# Side-chain swaps in a nanobody against 4-hydroxybenzoyl-CoA thioesterase

A leucine near the end of a helix marks this site on bacterial 4-hydroxybenzoyl-CoA thioesterase, offering a binder both its greasy side chain and its polar backbone. The site also takes in the following loop, a helix near the N terminus and the end of a strand.

Target sequence: MTQPVPALEAVQKILDPVFPGLMGVRLLTLEPERVIAELVVRPDLCTVGGILHGGAYMAFADTLGAVGTLINMPQGKRTTTTDSSTKFISGARVNSAVTGESIALHRGRTTMVWQTTIRSAEGKLCAVVTQTQLILEA

Starting nanobody: EVQLVESGGGLVQPGRSLTLSCAASGFTLSGFIMGWYRQAPGKQRELVAAILNGLIYYADSVKGRFTISRDNAKNSIYLQMNSLRPEDTALYYCAAFPLGPDNGREYWGQGTQVTVSS

In silico complex, binder last:
């Protein structure tokens, strides 16, 4: 819980009971064109080698692109990821934290495209993800 | 000037229903996360329900009994409260949160009292 009554707290509470909450995603910034969050690299998110699992990078980025789409799309619609491409660049050590920054590349009526950059606490580039969100009738 | 005005509170018996309304003026609801908060005497304010475009949140204590809705044509949100219990007694606030942490001026209504008692 980061703040008593911020916009971030409200959205965080929507995420907390589902998969992003299970992973421990903490939202830091919500803007129409930019979503920033952090993720603590718990042991249960790691490979046997003690670094953040590639699937965890992908799920973290997917969350940010989905949140970005949800805050931009019209009421009464829903969204799904149709494409996601990940470049894995560097590991993130167990018990550290990573920061994800998702930037809107395209915010259209039927699709939105997000690029998420994931960095270590030291600023080292760990992954880059580009994903397409389809906007659907409910 | 920006205003949120709540209405619909009152004294009701347990098991009954109330509908709270919150009308916004001076801004359009569609650009905001809208929420209902409540504060009972001696307790911290809690988020009861929130609505953001395609997302709706309910606190566990009210799931299945309360429903938040938005009417963009009337620039209003509502909280339908069914099966009311004494522990729902509180001052209920409507709140609006703009997106973006650096420009995050929040707006609050004055509150409407809900009292559930025999």
């Amino acid at each position: 819980m980061t703040q008593p009554v911020p916009a971030l707290e409200a959205v965080q509470k929507i995420l907390d009971p589902v998969f992003p909450g299970l992973m421990g995603v903490r939202l830091l910034t919500l803007e129409p064109e930019r979503v920033i969050a952090e993720l603590v690299v718990r042991p249960d998110l790691c490979t046997v080698g003690g670094i953040l699992h590639g699937g965890a990078y992908m799920a973290f980025a997917d969350t940010l692109g989905a949140v970005g789409t949800l805050i931009n799309m019209p009421q009464g619609k829903r969204t799904t990821t149709t494409d996601s491409s990940t470049k894995f660049i560097s590991g993130a050590r167990v018990n550290s934290a990573v920061t994800g920054e998702s930037i809107a590349l395209h915010r259209g009526r039927t699709t939105m495209v997000w690029q998420t950059t994931i960095r270590s606490a030291e600023g080292k580039l760990c992954a880059v993800v580009t994903q397409t969100q389809l906007i659907l009738e409910a | 000037e920006v205003q949120l005005v709540e209405s619909g509170g009152g004294l009701v018996q347990p098991g009954r229903s109330l509908t709270l309304s919150c009308a916004a003026s001076g801004f359009t609801l569609s650009g905001f996360i809208m929420g209902w908060y409540r504060q009972a005497p001696g307790k911290q304010r809690e988020l009861v329900a929130a609505i953001l475009n395609g997302l709706i949140y309910y606190a566990d204590s009210v799931k299945g009994r309360f429903t938040i809705s938005r009417d963009n044509a009337k620039n209003s949100i509502y909280l339908q409260m069914n099966s009311l219990r004494p522990e729902d007694t509180a001052l209920y606030y409507c709140a609006a949160f703009p997106l973006g942490p650096d420009n995050g001026r929040e707006y609050w209504g004055q509150g409407t009292q809900v009292t559930v008692s025999s």

All structures are computer models, and every effect on binding is predicted from them rather than measured. Numbering is sequential along each chain, not by antibody convention. Swaps are always in the nanobody, and each mutant is compared with the reference, the best design so far.

## Mutant 1: proline in place of Leu99

Leu99, in CDR3, rests against target Ile71. With proline there, predicted affinity is essentially unchanged, and the start remains the reference. Proline keeps the contact, while binder Glu106 and Trp108 reach target Pro6 and binder Leu52 leaves target Ile71. These changes may cancel.

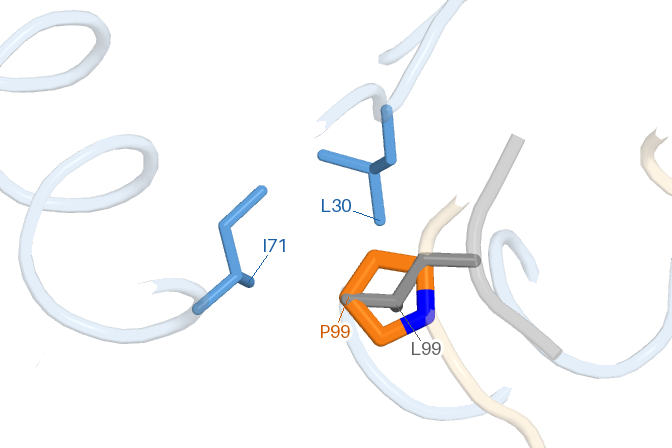
Proline in place of Leu99 near target Leu30 and Ile71, with the old side chain gray, the new one orange and the target's residues blue. The close-ups each come from a single predicted structure, whose polar contacts are dashed; the text goes by what most predictions agree on, which may be fewer bonds.

## Mutant 2: isoleucine in place of Leu52 and Leu99, lysine in place of Tyr57

Both leucines touch target Ile71, and Tyr57, in CDR2, lies against target Lys13 and Ile14. Predicted binding is far weaker, and the swaps are dropped. No reliable pose emerges, though repulsion between the new lysine and target Lys13 is one possible cause.

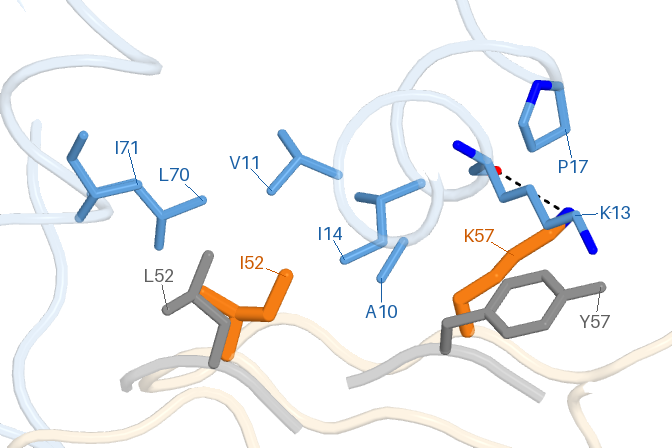
Isoleucine in place of Leu52 and lysine in place of Tyr57, near target Lys13, Ile14 and Ile71.

## Mutant 3: asparagine in place of Gly31, leucine in place of Met34, proline in place of Leu99

Gly31 and Met34, in CDR1, make no lasting target contact, while Leu99 meets target Ile71. The modelled interface improves, and this mutant becomes the reference.

The pose shifts: Asn31 brushes target Met73, Pro74 and Gln75, Pro99 keeps target Ile71, and binder Leu52 gains target Leu70. Leu34 has no steady partner. Since proline alone changes little, the CDR1 swaps probably contribute, perhaps in concert with it.

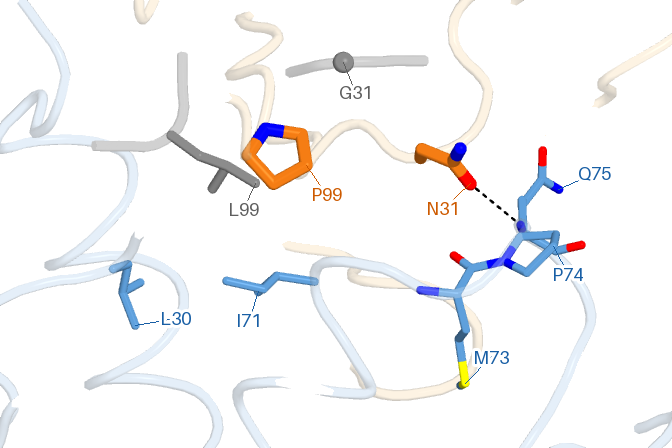
Proline in place of Leu99 and asparagine in place of Gly31, near target Ile71, Met73 and Gln75.

## Mutant 4: proline in place of Asn53, arginine in place of Pro101, glycine in place of Asp102

Asn53, in CDR2, hydrogen-bonds to the target backbone at Leu70, Gln75 and Gly76 and leans on target Met73 and Gln75. In CDR3, Pro101 grazes target Glu31 and Pro32, and Asp102 has no steady partner. Predicted affinity decreases sharply, leaving no dependable pose. Proline cannot donate hydrogen bonds, though all three swaps may share the blame.

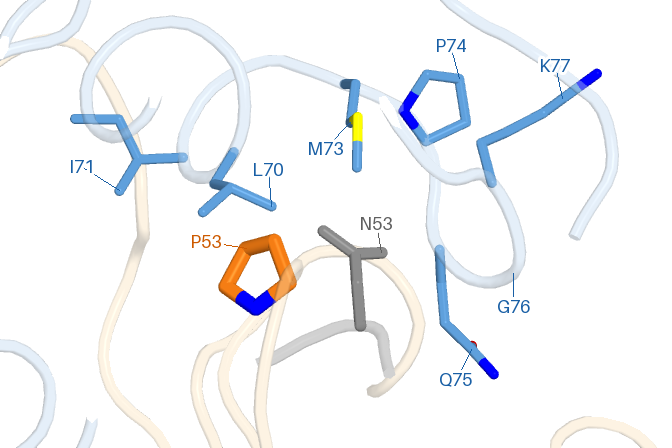
Proline in place of Asn53, laid onto the reference pose near target Leu70, Gln75 and Gly76.

## Mutant 5: leucine in place of Asn53, threonine in place of Pro101, histidine in place of Asp102

The same backbone-bonding asparagine and two peripheral CDR3 residues change. This mutant is a much poorer predicted binder, and its placement is uncertain. Leucine is close to asparagine in size but lacks its amide, which may explain part of the loss.

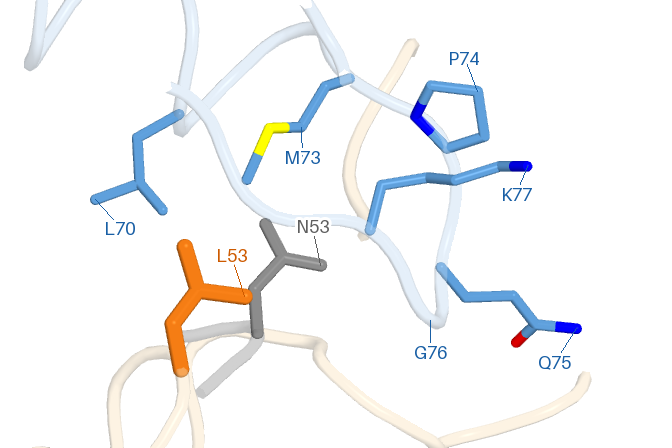
Leucine in place of Asn53, near target Leu70, Met73 and Gln75.

## Mutant 6: glycine in place of Asn53

Here Asn53 alone gives up the side chain that bonds to the target backbone. The mutant is predicted to bind more weakly. Gly53 only skims target Leu70 and the following loop, and binder Ile33 loses target Val11. The amide's contacts seem to help seat this reference.

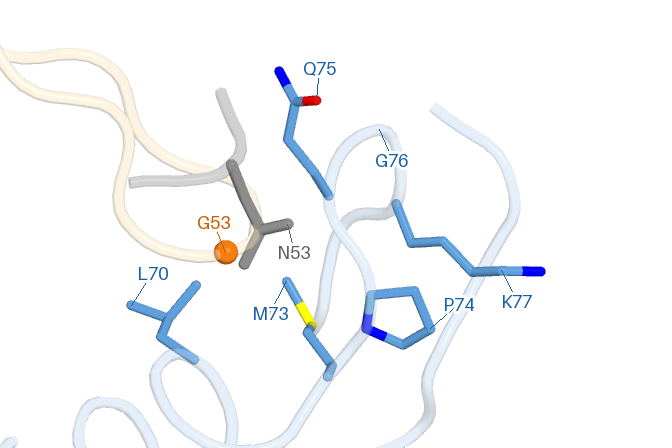
Glycine in place of Asn53, near target Leu70, Gln75 and Gly76.

## Mutant 7: glutamate in place of Tyr57, valine in place of Phe97, tryptophan in place of Glu106

All three face the target's N-terminal helix: Tyr57 at its Lys13 and Ile14, Phe97 at its Pro6 and Ala7, and Glu106 at its Pro6. The modelled interface deteriorates severely. Packing along the helix may be disrupted, but no trustworthy pose shows how.

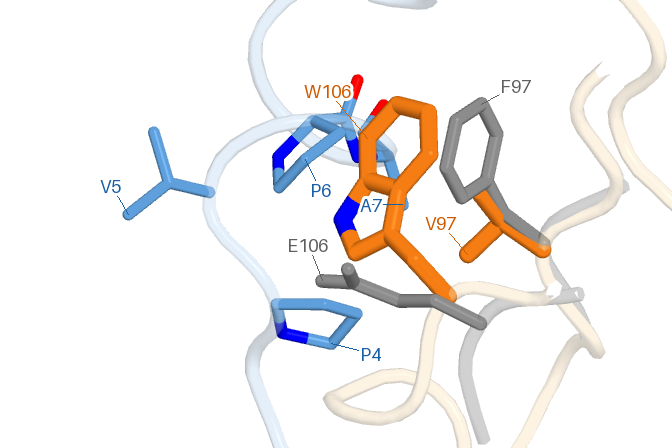
Tryptophan in place of Glu106 and valine in place of Phe97, laid onto the reference pose near target Pro6 and Ala7.

## Mutant 8: tryptophan in place of Leu55

Leu55, in CDR2, bridges target Ile14 and Leu70. Predicted binding is about the same, so leucine stays. The indole keeps both partners and adds target Leu15, Ala66 and Val67, while binder Asn53 settles against target Leu70. This hydrophobic patch apparently accommodates bulk without rewarding it.

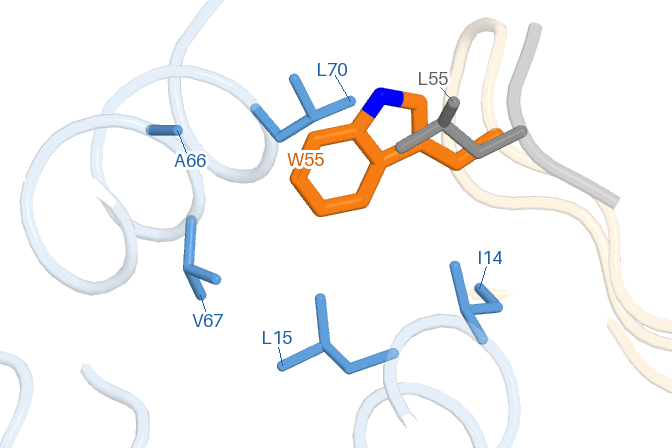
Tryptophan in place of Leu55, near target Ile14, Leu15, Ala66, Val67 and Leu70.

## Mutant 9: leucine in place of Ile33, aspartate in place of Tyr57, tyrosine in place of Phe97

Ile33, in CDR1, touches target Val11, while Tyr57 covers target Lys13 and Ile14, and Phe97 target Pro6 and Ala7. Predicted affinity decreases greatly, and the pose is unresolved. Aspartate might complement the lysine's charge, but it offers little of the ring's packing surface. Its share of the loss is unknown.

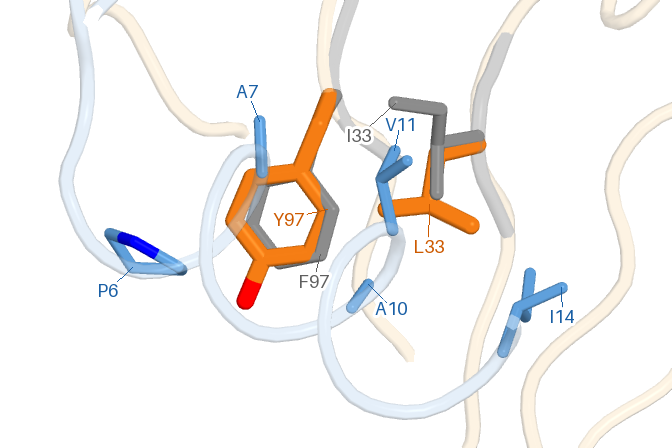
Leucine in place of Ile33 and tyrosine in place of Phe97, laid onto the reference pose near target Pro6, Ala7 and Val11.

## Mutant 10: leucine in place of Asn53

Asn53, bonded to the target backbone, now becomes leucine with CDR3 untouched. Predicted binding is weaker, with no convincing pose, so similar size does not appear to replace the amide here. The steeper fall of mutant 5 suggests that its CDR3 swaps add a cost.

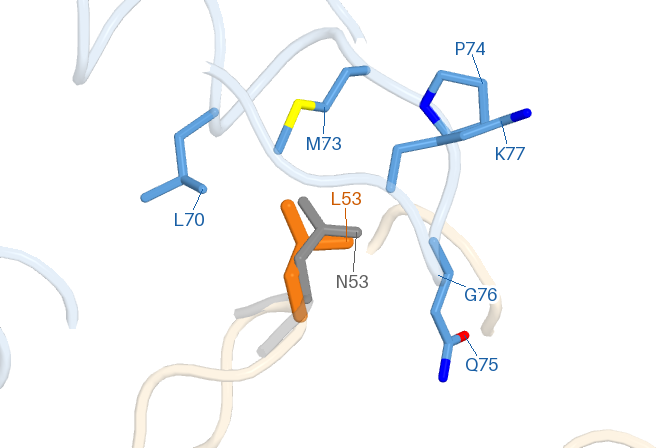
Leucine in place of Asn53, near target Leu70, Met73 and Gly76.

## Mutant 11: phenylalanine in place of Asn53, proline in place of Gly104, arginine in place of Glu106

Asn53 holds the target loop, Gly104 in CDR3 has no regular contact, and Glu106 meets target Pro6. The result is a far poorer predicted binder without a settled pose. A lost amide, a stiffer backbone and a reversed charge could each contribute.

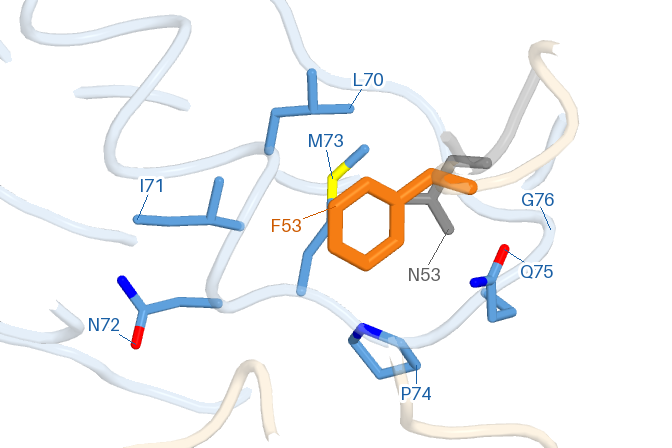
Phenylalanine in place of Asn53, near target Leu70, Met73 and Gln75.

## Mutant 12: isoleucine in place of Asn31, valine in place of Leu55, tyrosine in place of Pro99

Asn31 skims the target loop, Leu55 spans target Ile14 and Leu70, and Pro99 sits against target Ile71. The modelled interface deteriorates markedly. With no reliable pose, the shorter reach of valine and crowding by tyrosine remain guesses.

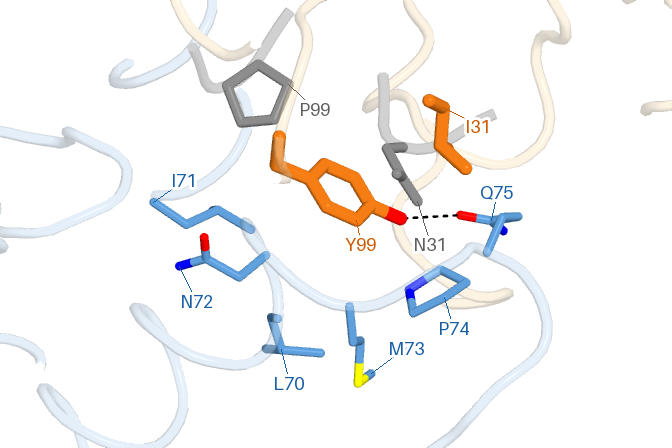
Tyrosine in place of Pro99 and isoleucine in place of Asn31, near target Ile71, Met73 and Gln75.

## Mutant 13: isoleucine in place of Asn53

A branched hydrocarbon replaces the amide that bonds to target Leu70, Gln75 and Gly76. The mutant is predicted to bind far more weakly and cannot be placed with confidence. As with glycine and leucine, the likely reason is that this reference depends on those hydrogen bonds.

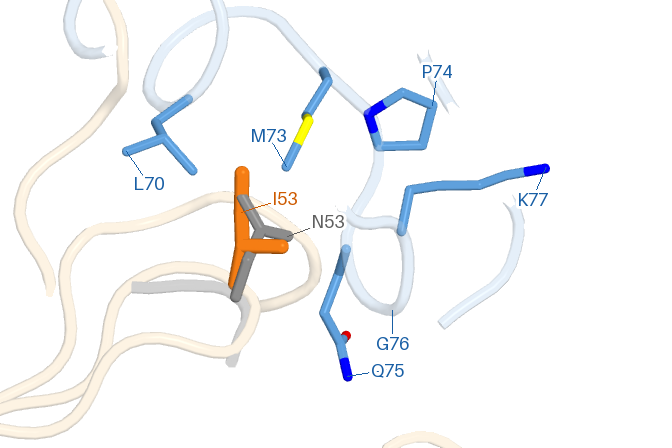
Isoleucine in place of Asn53, laid onto the reference pose near target Leu70, Gln75 and Gly76.

## Mutant 14: leucine in place of Phe97

Phe97, in CDR3, lies over target Pro6 and Ala7. Predicted affinity increases, and the swap enters the reference. Leucine touches the same pair, so the contacts do not explain the gain. A smaller aliphatic group may simply fit these compact residues better.

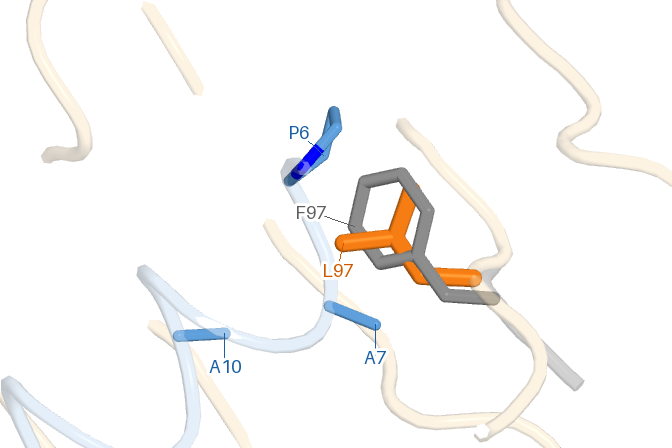
Leucine in place of Phe97, near target Pro6, Ala7 and Ala10.

## Mutant 15: threonine in place of Ile56, lysine in place of Pro98 and Asn103

Ile56, in CDR2, grazes target Ile14. In CDR3, Pro98 brushes target Ala7 and Asn103 rests on target Pro32. Predicted binding is much stronger, and all three swaps carry forward.

The new residues touch little: Thr56 still grazes target Ile14, Lys103 skims target Val5, and Lys98 has no steady partner. Elsewhere, binder Asn53 gains a hydrogen bond to the target backbone at Gly76, and binder Pro99 and Pro101 gain target Ala7 and Glu31, respectively. The benefit may come from resettled loops, with no single swap identifiable as the cause.

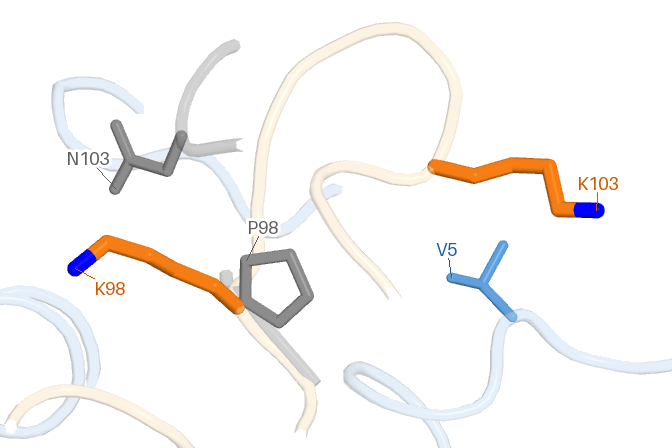
Lysine in place of Asn103 and Pro98, shown with target Val5 and the old binder laid onto the new pose.

## Mutant 16: valine in place of Leu52, aspartate in place of Gly104, isoleucine in place of Arg105

Leu52, in CDR2, touches target Leu70, while Gly104 and Arg105 make no lasting contact. This mutant is predicted to bind more tightly and becomes the reference.

Val52 meets target Ala10, Ile14 and Leu70, spanning two helices. Asp104 brushes target Val5, Ala7 and Leu30, and Ile105 finds no steady partner. Binder Asn31 now bonds to the backbone of target Gln75, framework Leu47 reaches target Glu9, and binder Asn53 leans on target Leu70. Binder Tyr57 and Pro101 lose target Ile14 and Glu31, respectively. Compact valine may allow closer seating, but its effect is not isolated.

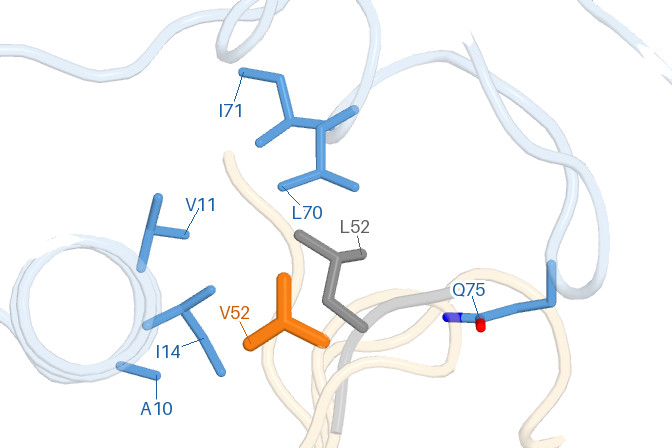
Valine in place of Leu52, near target Ala10, Ile14 and Leu70.

## Mutant 17: isoleucine in place of Asn53

Asn53 now bonds to the target backbone at Leu70, Met73 and Gly76 and also touches target Gln75. Predicted affinity holds roughly level, and the reference keeps asparagine. Isoleucine lies against target Leu70 and Met73 without those bonds, and binder Leu47 loses target Glu9. The contrast with mutant 13 suggests that the intervening swaps make the pose less dependent on the amide.

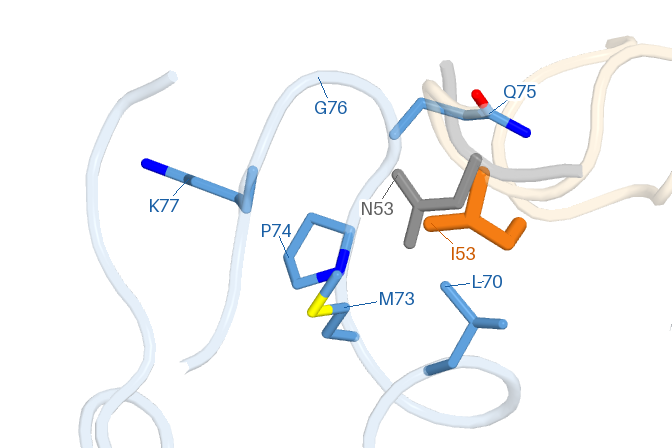
Isoleucine in place of Asn53, near target Leu70, Met73 and Gly76.

## Mutant 18: threonine in place of Asn31, lysine in place of Tyr57, isoleucine in place of Glu106

Asn31 bonds to the backbone of target Gln75, Tyr57 rests on target Lys13, and Glu106 meets target Pro6. Predicted binding is far weaker, and no credible pose remains. Threonine may fall short of the loop, and the two lysines may repel.

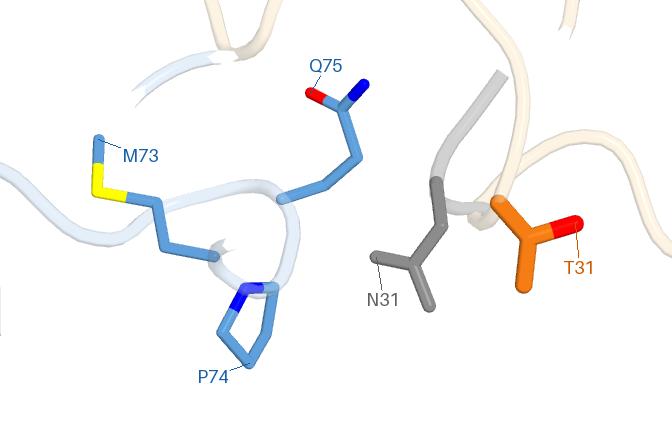
Threonine in place of Asn31, laid onto the reference pose near target Met73, Pro74 and Gln75.

## The swaps carried forward

Mutant 16 is the best design overall, a far better predicted binder than the start, with a confidently modelled interface. It carries Asn31, Leu34, Val52, Thr56, Leu97, Lys98, Pro99, Lys103, Asp104 and Ile105.

Final nanobody: EVQLVESGGGLVQPGRSLTLSCAASGFTLSNFILGWYRQAPGKQRELVAAIVNGLTYYADSVKGRFTISRDNAKNSIYLQMNSLRPEDTALYYCAALKPGPDKDIEYWGQGTQVTVSS

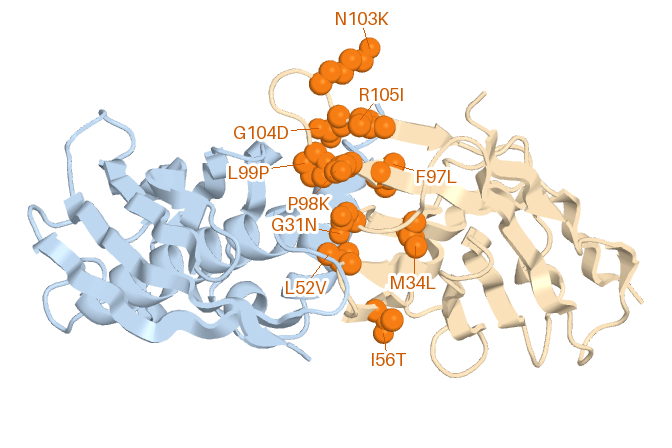
The final complex, with the target pale blue, the binder pale orange and side chains that differ from the start as orange spheres.

The predictions favor modest-sized nonpolar side chains against the target's helices: Val52 and Leu55 over target Ile14 and Leu70, Leu97 over target Pro6 and Ala7, and Pro99 among target Ala7, Leu30 and Ile71. Binder Ile33, Leu47 and Trp108 extend this packing. Aromatic bulk brings no predicted gain at binder position 55, and leucine outperforms phenylalanine at 97.

At the target loop, the predictions favor hydrogen-bonding groups, with binder Asn31 and Asn53 reaching the backbone and framework Arg70 bonding to target Gln75. Asparagine is the safest choice at 53, since isoleucine matches it only in the final background.

The predictions counsel against removing that amide from a less developed interface. More tentatively, they disfavor a charge in place of binder Tyr57 or the replacement of binder Glu106: every such mutant is a far poorer predicted binder, but each also carries other swaps.